# Shaping a nanobody against a Kordia formyltransferase

The starting design is a 125-residue nanobody that rests all three CDR loops on phosphoribosylglycinamide formyltransferase from Kordia. Every structure and binding outcome here is computed, not measured.

Target: MKKIMFLVSGNGGTLKFIVEASKLLNTPFEVVAVIADRNCGASDYATQQHIATKIFDFKKDGWQQLSEELQQVQPDIVITTIHKIIPKLVLDLIPDNFINLHYSLLPAFKGFIGMKTVQEAKKKNVQLIGATAHYVNEHVDEGKIISQCVYAVDWNQEITMIYDVIFKNACITLYNALYIIANFETTSGHVEIQHNEKIMYHPPLRFNSQKFNTTFWSKIN

Starting nanobody: EVQLVESGGGLVQPGGSLRLSCAASGFDVLYQIIAWFRQAPGKEREGVSGIRPLTGREYYADSVKGRFTISSDNAKNTVYLQMNSLRPEDTAVYYCARVIRFSRGHPRASEADYWGKGTLVTVSS

Predicted starting complex, target first:
């Protein structure tokens, strides 16, 4: 069982994905704590799931409180969806164990938050988009890359559809990063290329992503 | 199956050098922390050095800084410990281990999930 701590600011789509994917695939990941910088959809979801949830004020003593929480919880992995510069002092408590998910093929479009990354790609008429799961260091979006996905984008589609596609593909990219870090493999020979051959995940997926069907995604909202 | 196989131990005179190897199978060392621990007779196992190849982060115990160098060859899925200027107090069984995280900047034995069988290093005149 690998212990995951989430740092969150938003609606909790990524948090919900990890919780529900781990149930669906019976993967030994457990979200043991959710730390938020505000009341948000992610913190509400965590409370409803009976996951330990705390809200810290990072303008005051939030980084000190996070440092204490890291020592008490001792997570194996920290997933951050807070786009704040984490102080080096905090990172050094568990160096190279903080992971971020970015909605671009880093290093392209580093520094943008959330779906603004996709909006910037549209402005430049980028033809290939994707997502990057990477280690966090003290420099924004500059830590070593663990896994990525890439696919061709159709900017003529509704922007909300484009956001939905990149969100789903990014979640799968992050989950693959977790498998890689935790050194989980599928049972022998279960690494499959998706039937939708227009997307590439690299390193290759270590789980059957076809199990994430319409019913599954409806749980994520 | 995860396996870690140490090699390169032996008898060496004080001031000599040895290179230990940790060959890994069943996982990719690139994404993990691989660390060397040692246990001298009658003593507790102690951390010597560690590396996360992907980020390049390295750890050295104070007693070996400047004398030991850790490195990886990711194509061979192998981690090396170059031990120079060896001293009698470096005599120990050296173990390779996989560790999930650096705690406060160093690997801890309590956080290792796989261990090799060890290789004996004897530094004696």
């Amino acid at each position: 069982m690998k212990k995951i701590m989430f740092l969150v600011s938003g609606n909790g789509g990524t948090l919900k994905f990890i919780v529900e994917a781990s149930k669906l695939l019976n993967t030994p990941f457990e979200v043991v704590a959710v730390i938020a910088d505000r009341n948000c959809g992610a913190s509400d979801y965590a409370t409803q799931q009976h996951i330990a949830t705390k809200i810290f004020d990072f303008k005051k003593d939030g980084w000190q409180q996070l440092s204490e929480e890291l020592q008490q919880v001792q997570p194996d992995i920290v997933i951050t969806t807070i786009h704040k510069i984490i102080p080096k002092l905090v990172l050094d408590l568990i160096p190279d164990n903080f992971i971020n998910l970015h909605y671009s093929l880093l290093p392209a479009f580093k520094g943008f938050i959330g779906m603004k990354t996709v909006q910037e790609a549209k402005k430049k008429n980028v033809q290939l988009i994707g997502a990057t799961a990477h280690y966090v260091n003290e420099h924004v979006d500059e830590g070593k890359i663990i896994s990525q996905c890439v696919y061709a984008v159709d900017w003529n589609q509704e922007i909300t559809m484009i956001y939905d596609v990149i969100f789903k593909n990014a979640c799968i990219t992050l989950y693959n990063a977790l498998y890689i870090i935790a050194n989980f493999e599928t049972t022998s020979g279960h690494v499959e290329i998706q039937h939708n051959e227009k997307i590439m995940y690299h390193p290759p997926l270590r789980f059957n992503s076809q199990k994430f069907n319409t019913t599954f995604w409806s749980k994520i909202n | 199956e995860v396996q870690l196989v140490e090699s390169g131990g032996g008898l060496v005179q004080p001031g000599g050098s040895l290179r230990l190897s940790c060959a890994a199978s069943g996982f990719d060392v690139l994404y993990q922390i691989i660390a060397w621990f040692r246990q001298a007779p009658g003593k507790e196992r102690e951390g010597v050095s560690g590396i996360r190849p992907l980020t390049g982060r390295e750890y050295y115990a104070d007693s070996v800084k400047g004398r030991f160098t850790i490195s990886s060859d990711n194509a061979k899925n192998t981690v090396y410990l170059q031990m120079n200027s060896l001293r009698p107090e470096d005599t120990a069984v050296y173990y390779c281990a996989r560790v999930i995280r650096f705690s406060r900047g160093h690997p801890r034995a309590s956080e290792a999930d796989y261990w090799g069988k060890g290789t004996l290093v004897t530094v004696s005149s």

Numbering is sequential along each chain, not an antibody scheme. In CDR1, F27, Y31 and Q32 meet the end of a target helix, around I180 to N183. In CDR2, R52, L54, T55 and R57 gather around target D96 and Y135. CDR3 pairs R101 with target D76, lays F102 on target P95, and joins R104 to target L93 through a backbone hydrogen bond. Each design mutates the baseline, the best nanobody so far.

## 1. Y31→S

Y31 in CDR1 leans on target I180. Introducing Y31→S is predicted to lower binding, so the baseline stands. The variant finds no reliable pose; serine is probably too small to cover the isoleucine.

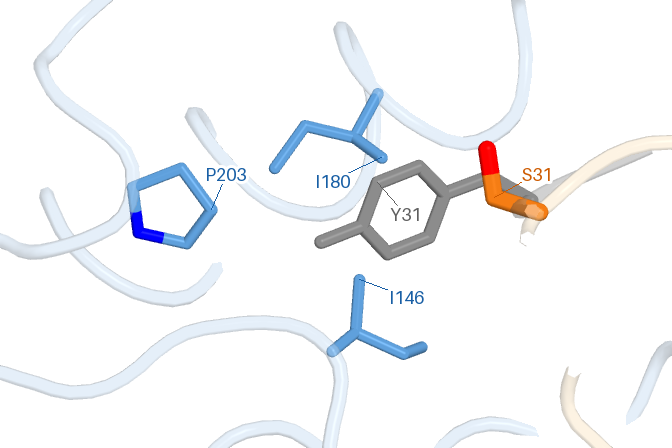
Y31→S near target I146, I180 and P203, with the old side chain gray, the new one orange and target residues blue. Dashes in these pictures mark polar contacts in a single prediction; the text follows the consensus of the predictions, so the two can differ.

## 2. Y31→W/F102→I

Y31 covers target I180, while F102 in CDR3 covers target P95. Should this pair be adopted, the target is expected to be held more weakly, and both originals stay. No convincing placement emerges. Both replacements are hydrophobic, which suggests shape matters, though either could be responsible.

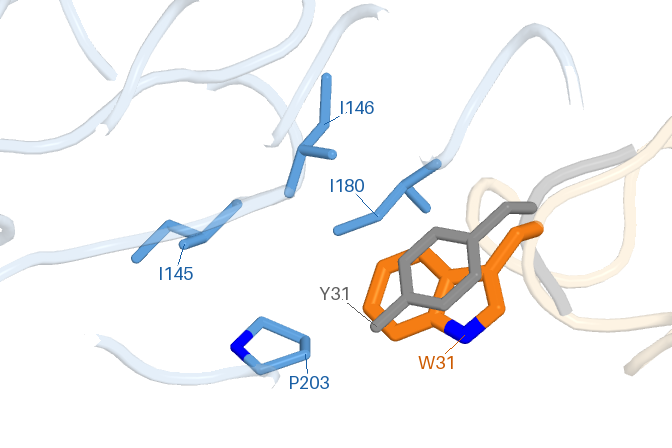
Y31→W beside target I145, I146, I180 and P203.

## 3. R52→K/R101→K

R52 in CDR2 salt-bridges target D96 and hydrogen-bonds to its backbone and to target N97 and Y135. R101 in CDR3 salt-bridges target D76. The computed effect is favorable for binding, and the double mutant becomes the baseline.

K52 keeps the hydrogen bonds but loses the salt bridge. K101 keeps its bridge and also settles against target P75 and I94, while binder E111 comes near the like-charged target D76. The snugger fit at 101 may explain the gain, but the mutations are not tested apart.

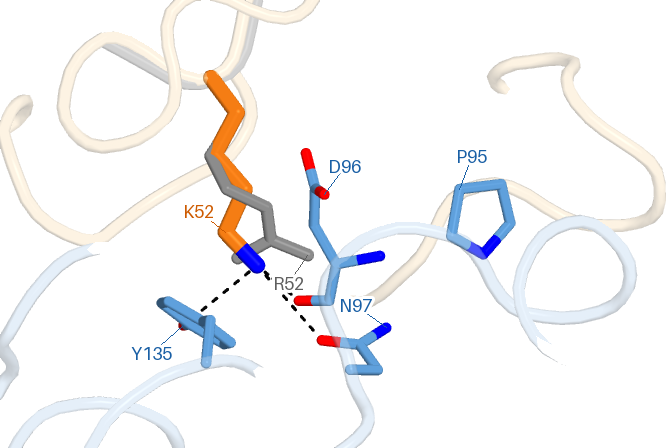
R52→K among target P95, D96, N97 and Y135.

## 4. Y31→D/K52→Y

Y31 touches target I180, and K52 bonds to target D96, N97 and Y135. This pair is worth a look, because it severely impairs predicted binding. It is dropped, with no dependable pose to inspect. A carboxylate likely suits the isoleucine poorly, and a rigid ring may not reproduce lysine's hydrogen bonds.

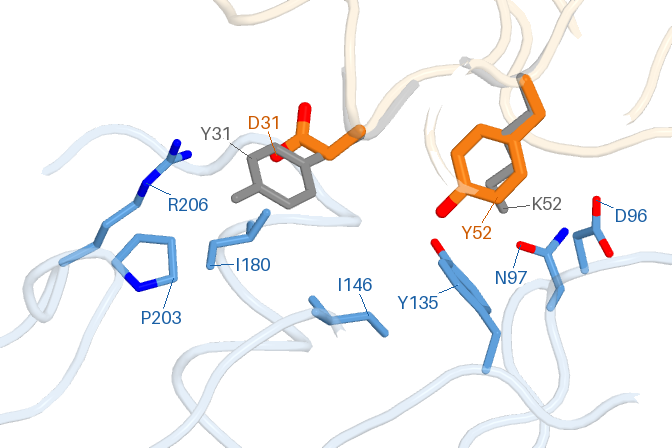
Y31→D/K52→Y laid onto the earlier pose, with target D96, N97, Y135 and I180.

## 5. D113→N

D113 in CDR3 only grazes target K2. Introducing D113→N lowers modelled binding, so aspartate stays. Asparagine grazes K2 too, so the contacts don't explain the loss; weaker electrostatic attraction is a possibility.

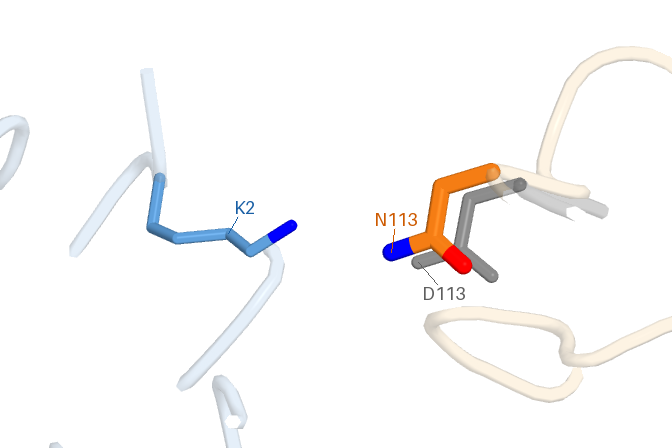
D113→N near target K2.

## 6. Q32→Y

Q32 in CDR1 hydrogen-bonds to the backbone of target I180 and I181. Should Q32→Y be adopted, the predicted hold will be far weaker, so glutamine remains. The variant cannot be placed reliably. A slim amide can reach backbone groups at a helix end, where a bulky ring probably cannot fit.

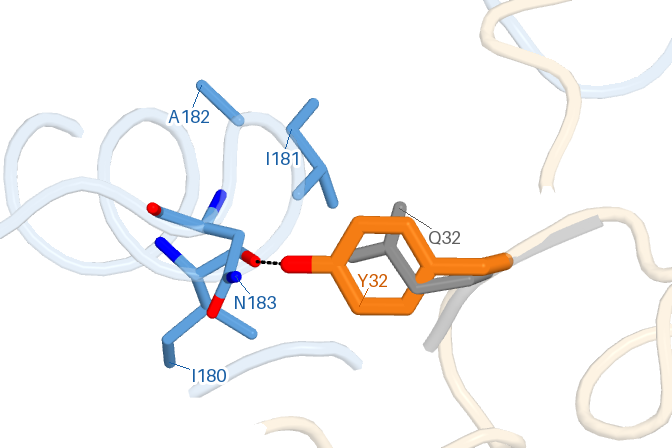
Q32→Y beside target I180, I181, A182 and N183.

## 7. F102→P/E111→P

In CDR3, F102 rests on target P95, and E111 lies near target D76. The computed effect is strongly unfavorable, and neither proline is kept. No trustworthy pose results. Any relief of charge repulsion is presumably outweighed by losing the ring, constraining the loop, or both.

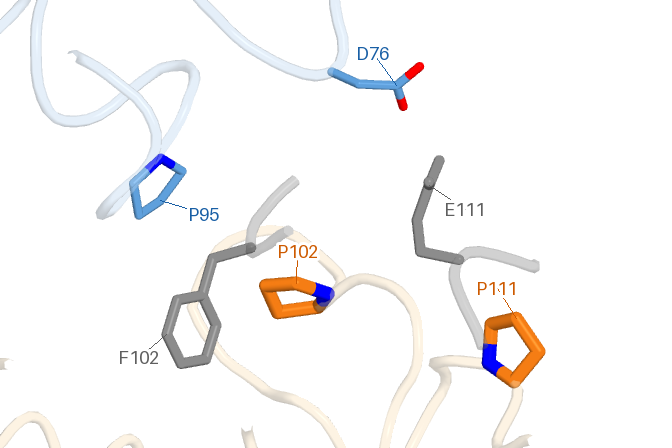
F102→P/E111→P with target D76 and P95.

## 8. K52→R/I100→D

K52 bonds to target D96, N97 and Y135, and I100 in CDR3 lies against target K2. Together these mutations impair predicted binding, leaving the baseline unchanged.

R52 regains its salt bridge to target D96, and D100 forms one with target K2 but also sits near target D76. That repulsion, lost hydrophobic contact or the return to arginine could each contribute. Added salt bridges do not guarantee a better interface.

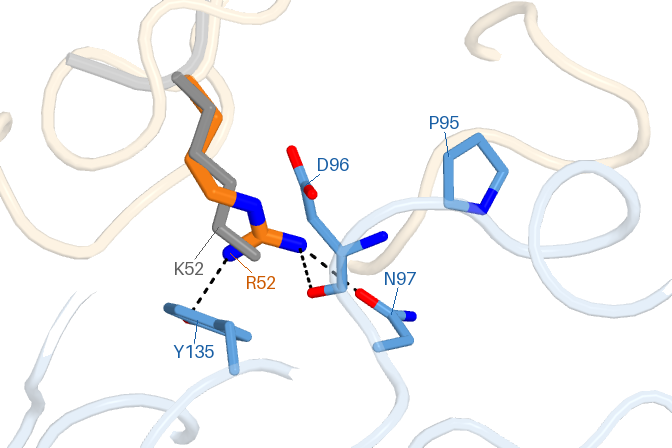
K52→R among target P95, D96, N97 and Y135.

## 9. G105→P

G105 in CDR3 just brushes target D92 and P95. Introducing G105→P is expected to lower binding, so glycine stays.

Proline makes no lasting target contact, and neighboring R104 loses its backbone hydrogen bond to target L93. Binder E111 also leaves target D76. Glycine's flexibility probably lets the loop align its backbone with the target's.

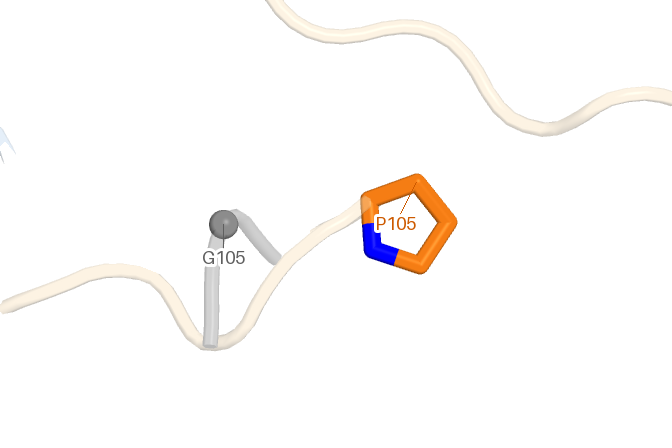
G105→P with the old binder laid onto the new pose and no target residue close enough to draw.

## 10. F102→N

F102 lays its ring on target P95. With asparagine there, the target is predicted to be held far more weakly, and phenylalanine is retained. There is no credible pose, but this lone mutation shows that the position matters in its own right. Aromatic rings stack well on proline, and a small polar amide is likely a poor substitute.

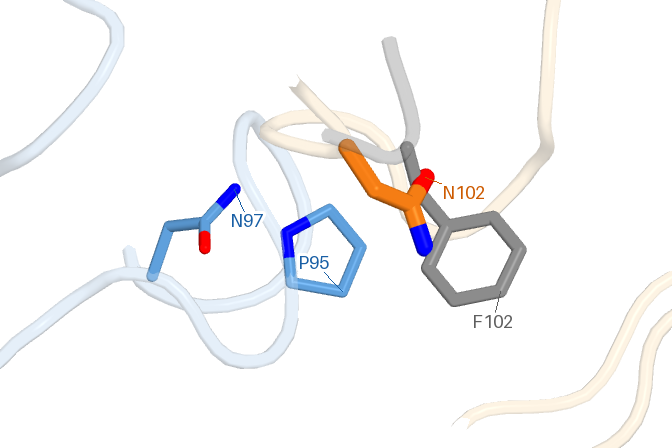
F102→N laid onto the earlier pose, with target P95 and N97.

## 11. T55→K/K101→N

T55 in CDR2 hydrogen-bonds to target D96 and touches target Y135 and K144. K101 pairs with target D76 and lies along target P75 and I94. The modelled effect is strongly unfavorable, and the pair is discarded.

The binding pose is uncertain. K55 might repel target K144, and N101 cannot form a salt bridge; either could do the damage.

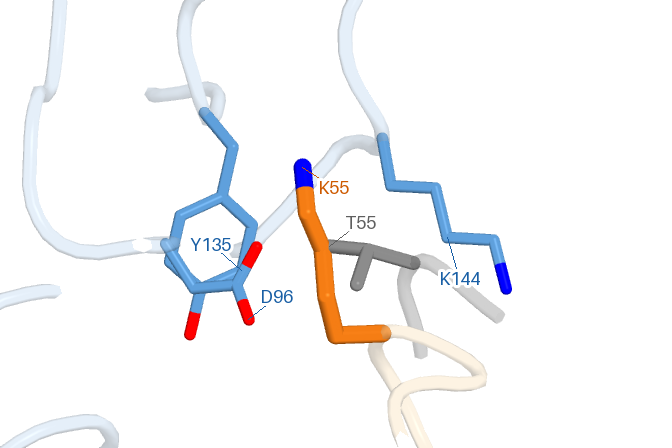
T55→K beside target D96, Y135 and K144.

## 12. S103→F

S103 in CDR3 scarcely reaches target Q74 and L93. S103→F is worth a look, because it greatly improves predicted binding. It joins the baseline.

The ring lies against target Q71 and Q74. Binder K101 gains a hydrogen bond to the backbone of target Q74, binder R108 also bonds to that glutamine, and binder E111 no longer crowds target D76. The larger side chain seems to fill unused space and seat the whole loop better.

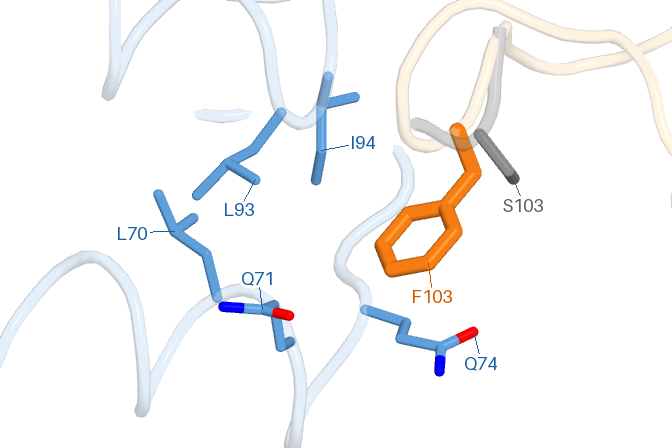
S103→F with target L70, Q71, Q74, L93 and I94.

## 13. G26→T/Y59→F

Neither G26 in CDR1 nor Y59 in CDR2 consistently touches the target. Introducing both mutations raises computed binding, and both are carried forward.

The new residues make no stable contact either. However, binder R98 trades its contact with target N183 for hydrogen bonds to the backbone of target I181 and A182, despite nearing the like-charged target K2. An indirect loop adjustment is plausible, though neither mutation can be credited alone.

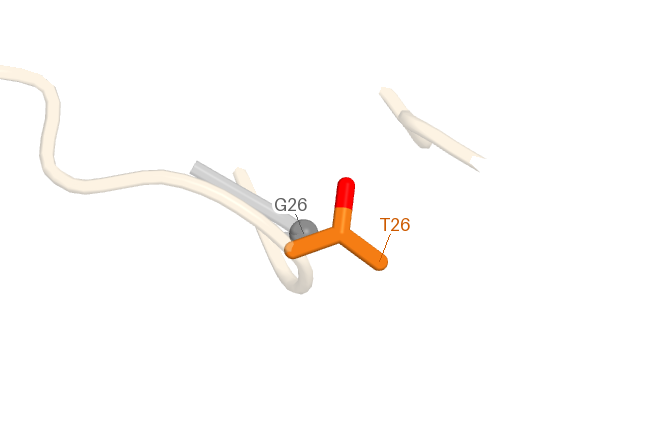
G26→T, with no target residue close enough to draw.

## 14. R57→A

R57 in CDR2 lies across target P95 and D96, salt-bridging the latter. Should R57→A be adopted, the target is expected to be held much more weakly, so arginine stays.

Alanine hardly reaches target D96, and binder Y114 loses contact with target N183 across the interface. Arginine's reach and charge probably help set the orientation of the whole nanobody.

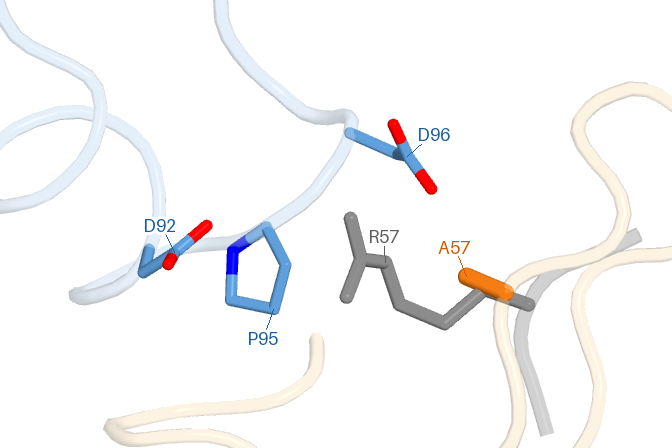
R57→A near target D92, P95 and D96.

## 15. K52→I/L54→W

In CDR2, K52 bonds to target D96, N97 and Y135, while L54 nestles against target Y135 and K144. The predicted effect is strongly unfavorable, and the baseline holds. No settled pose is found. Isoleucine's side chain cannot hydrogen-bond and tryptophan may be too bulky, but their shares cannot be separated.

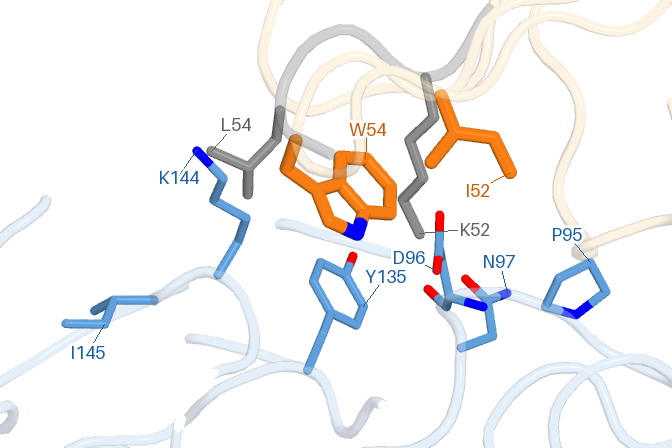
K52→I/L54→W laid onto the earlier pose, with target D96, N97, Y135 and K144.

## What this target wants

The best design is design 13, which carries G26→T/R52→K/Y59→F/R101→K/S103→F. Its interface is confidently modelled, and its predicted binding is far better than the starting nanobody's.

Final nanobody: EVQLVESGGGLVQPGGSLRLSCAASTFDVLYQIIAWFRQAPGKEREGVSGIKPLTGREFYADSVKGRFTISSDNAKNTVYLQMNSLRPEDTAVYYCARVIKFFRGHPRASEADYWGKGTLVTVSS

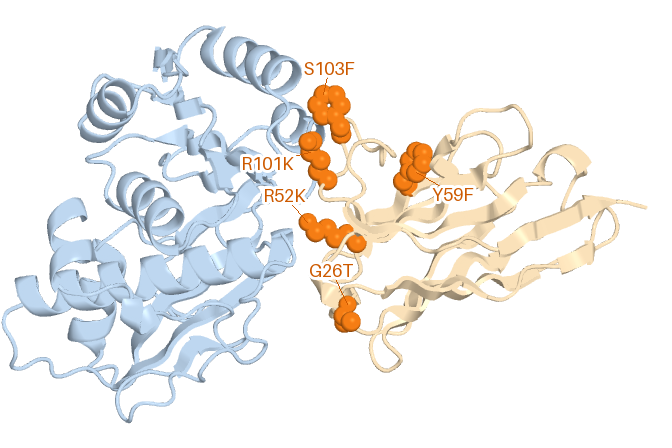
The final complex, with the target pale blue, the binder pale orange and side chains that differ from the start as orange spheres.

The predictions favor positive charge facing the target's aspartates: binder R57 at D96, and binder K101 at D76. Around target D96, N97 and Y135, the best design keeps hydrogen-bonding side chains, K52 and T55, with L54 alongside, although the evidence at binder positions 52, 54, 55 and 101 comes only from paired mutations.

They also favor aromatic rings, with binder Y31 on target I180, F102 on target P95, and F103 against target Q71 and Q74. Target backbone groups appear well served by binder Q32 and R98 at the helix end, and by the backbone of binder R104, with a flexible G105 beside it. Aspartate is preferred to asparagine at binder position 113, near target K2.

On the binder, the predictions argue against small polar residues at 31 or 102, a bulky ring at 32, a shortened side chain at 57, and proline at 105. A new salt bridge deserves caution when it also places an acid beside target D76.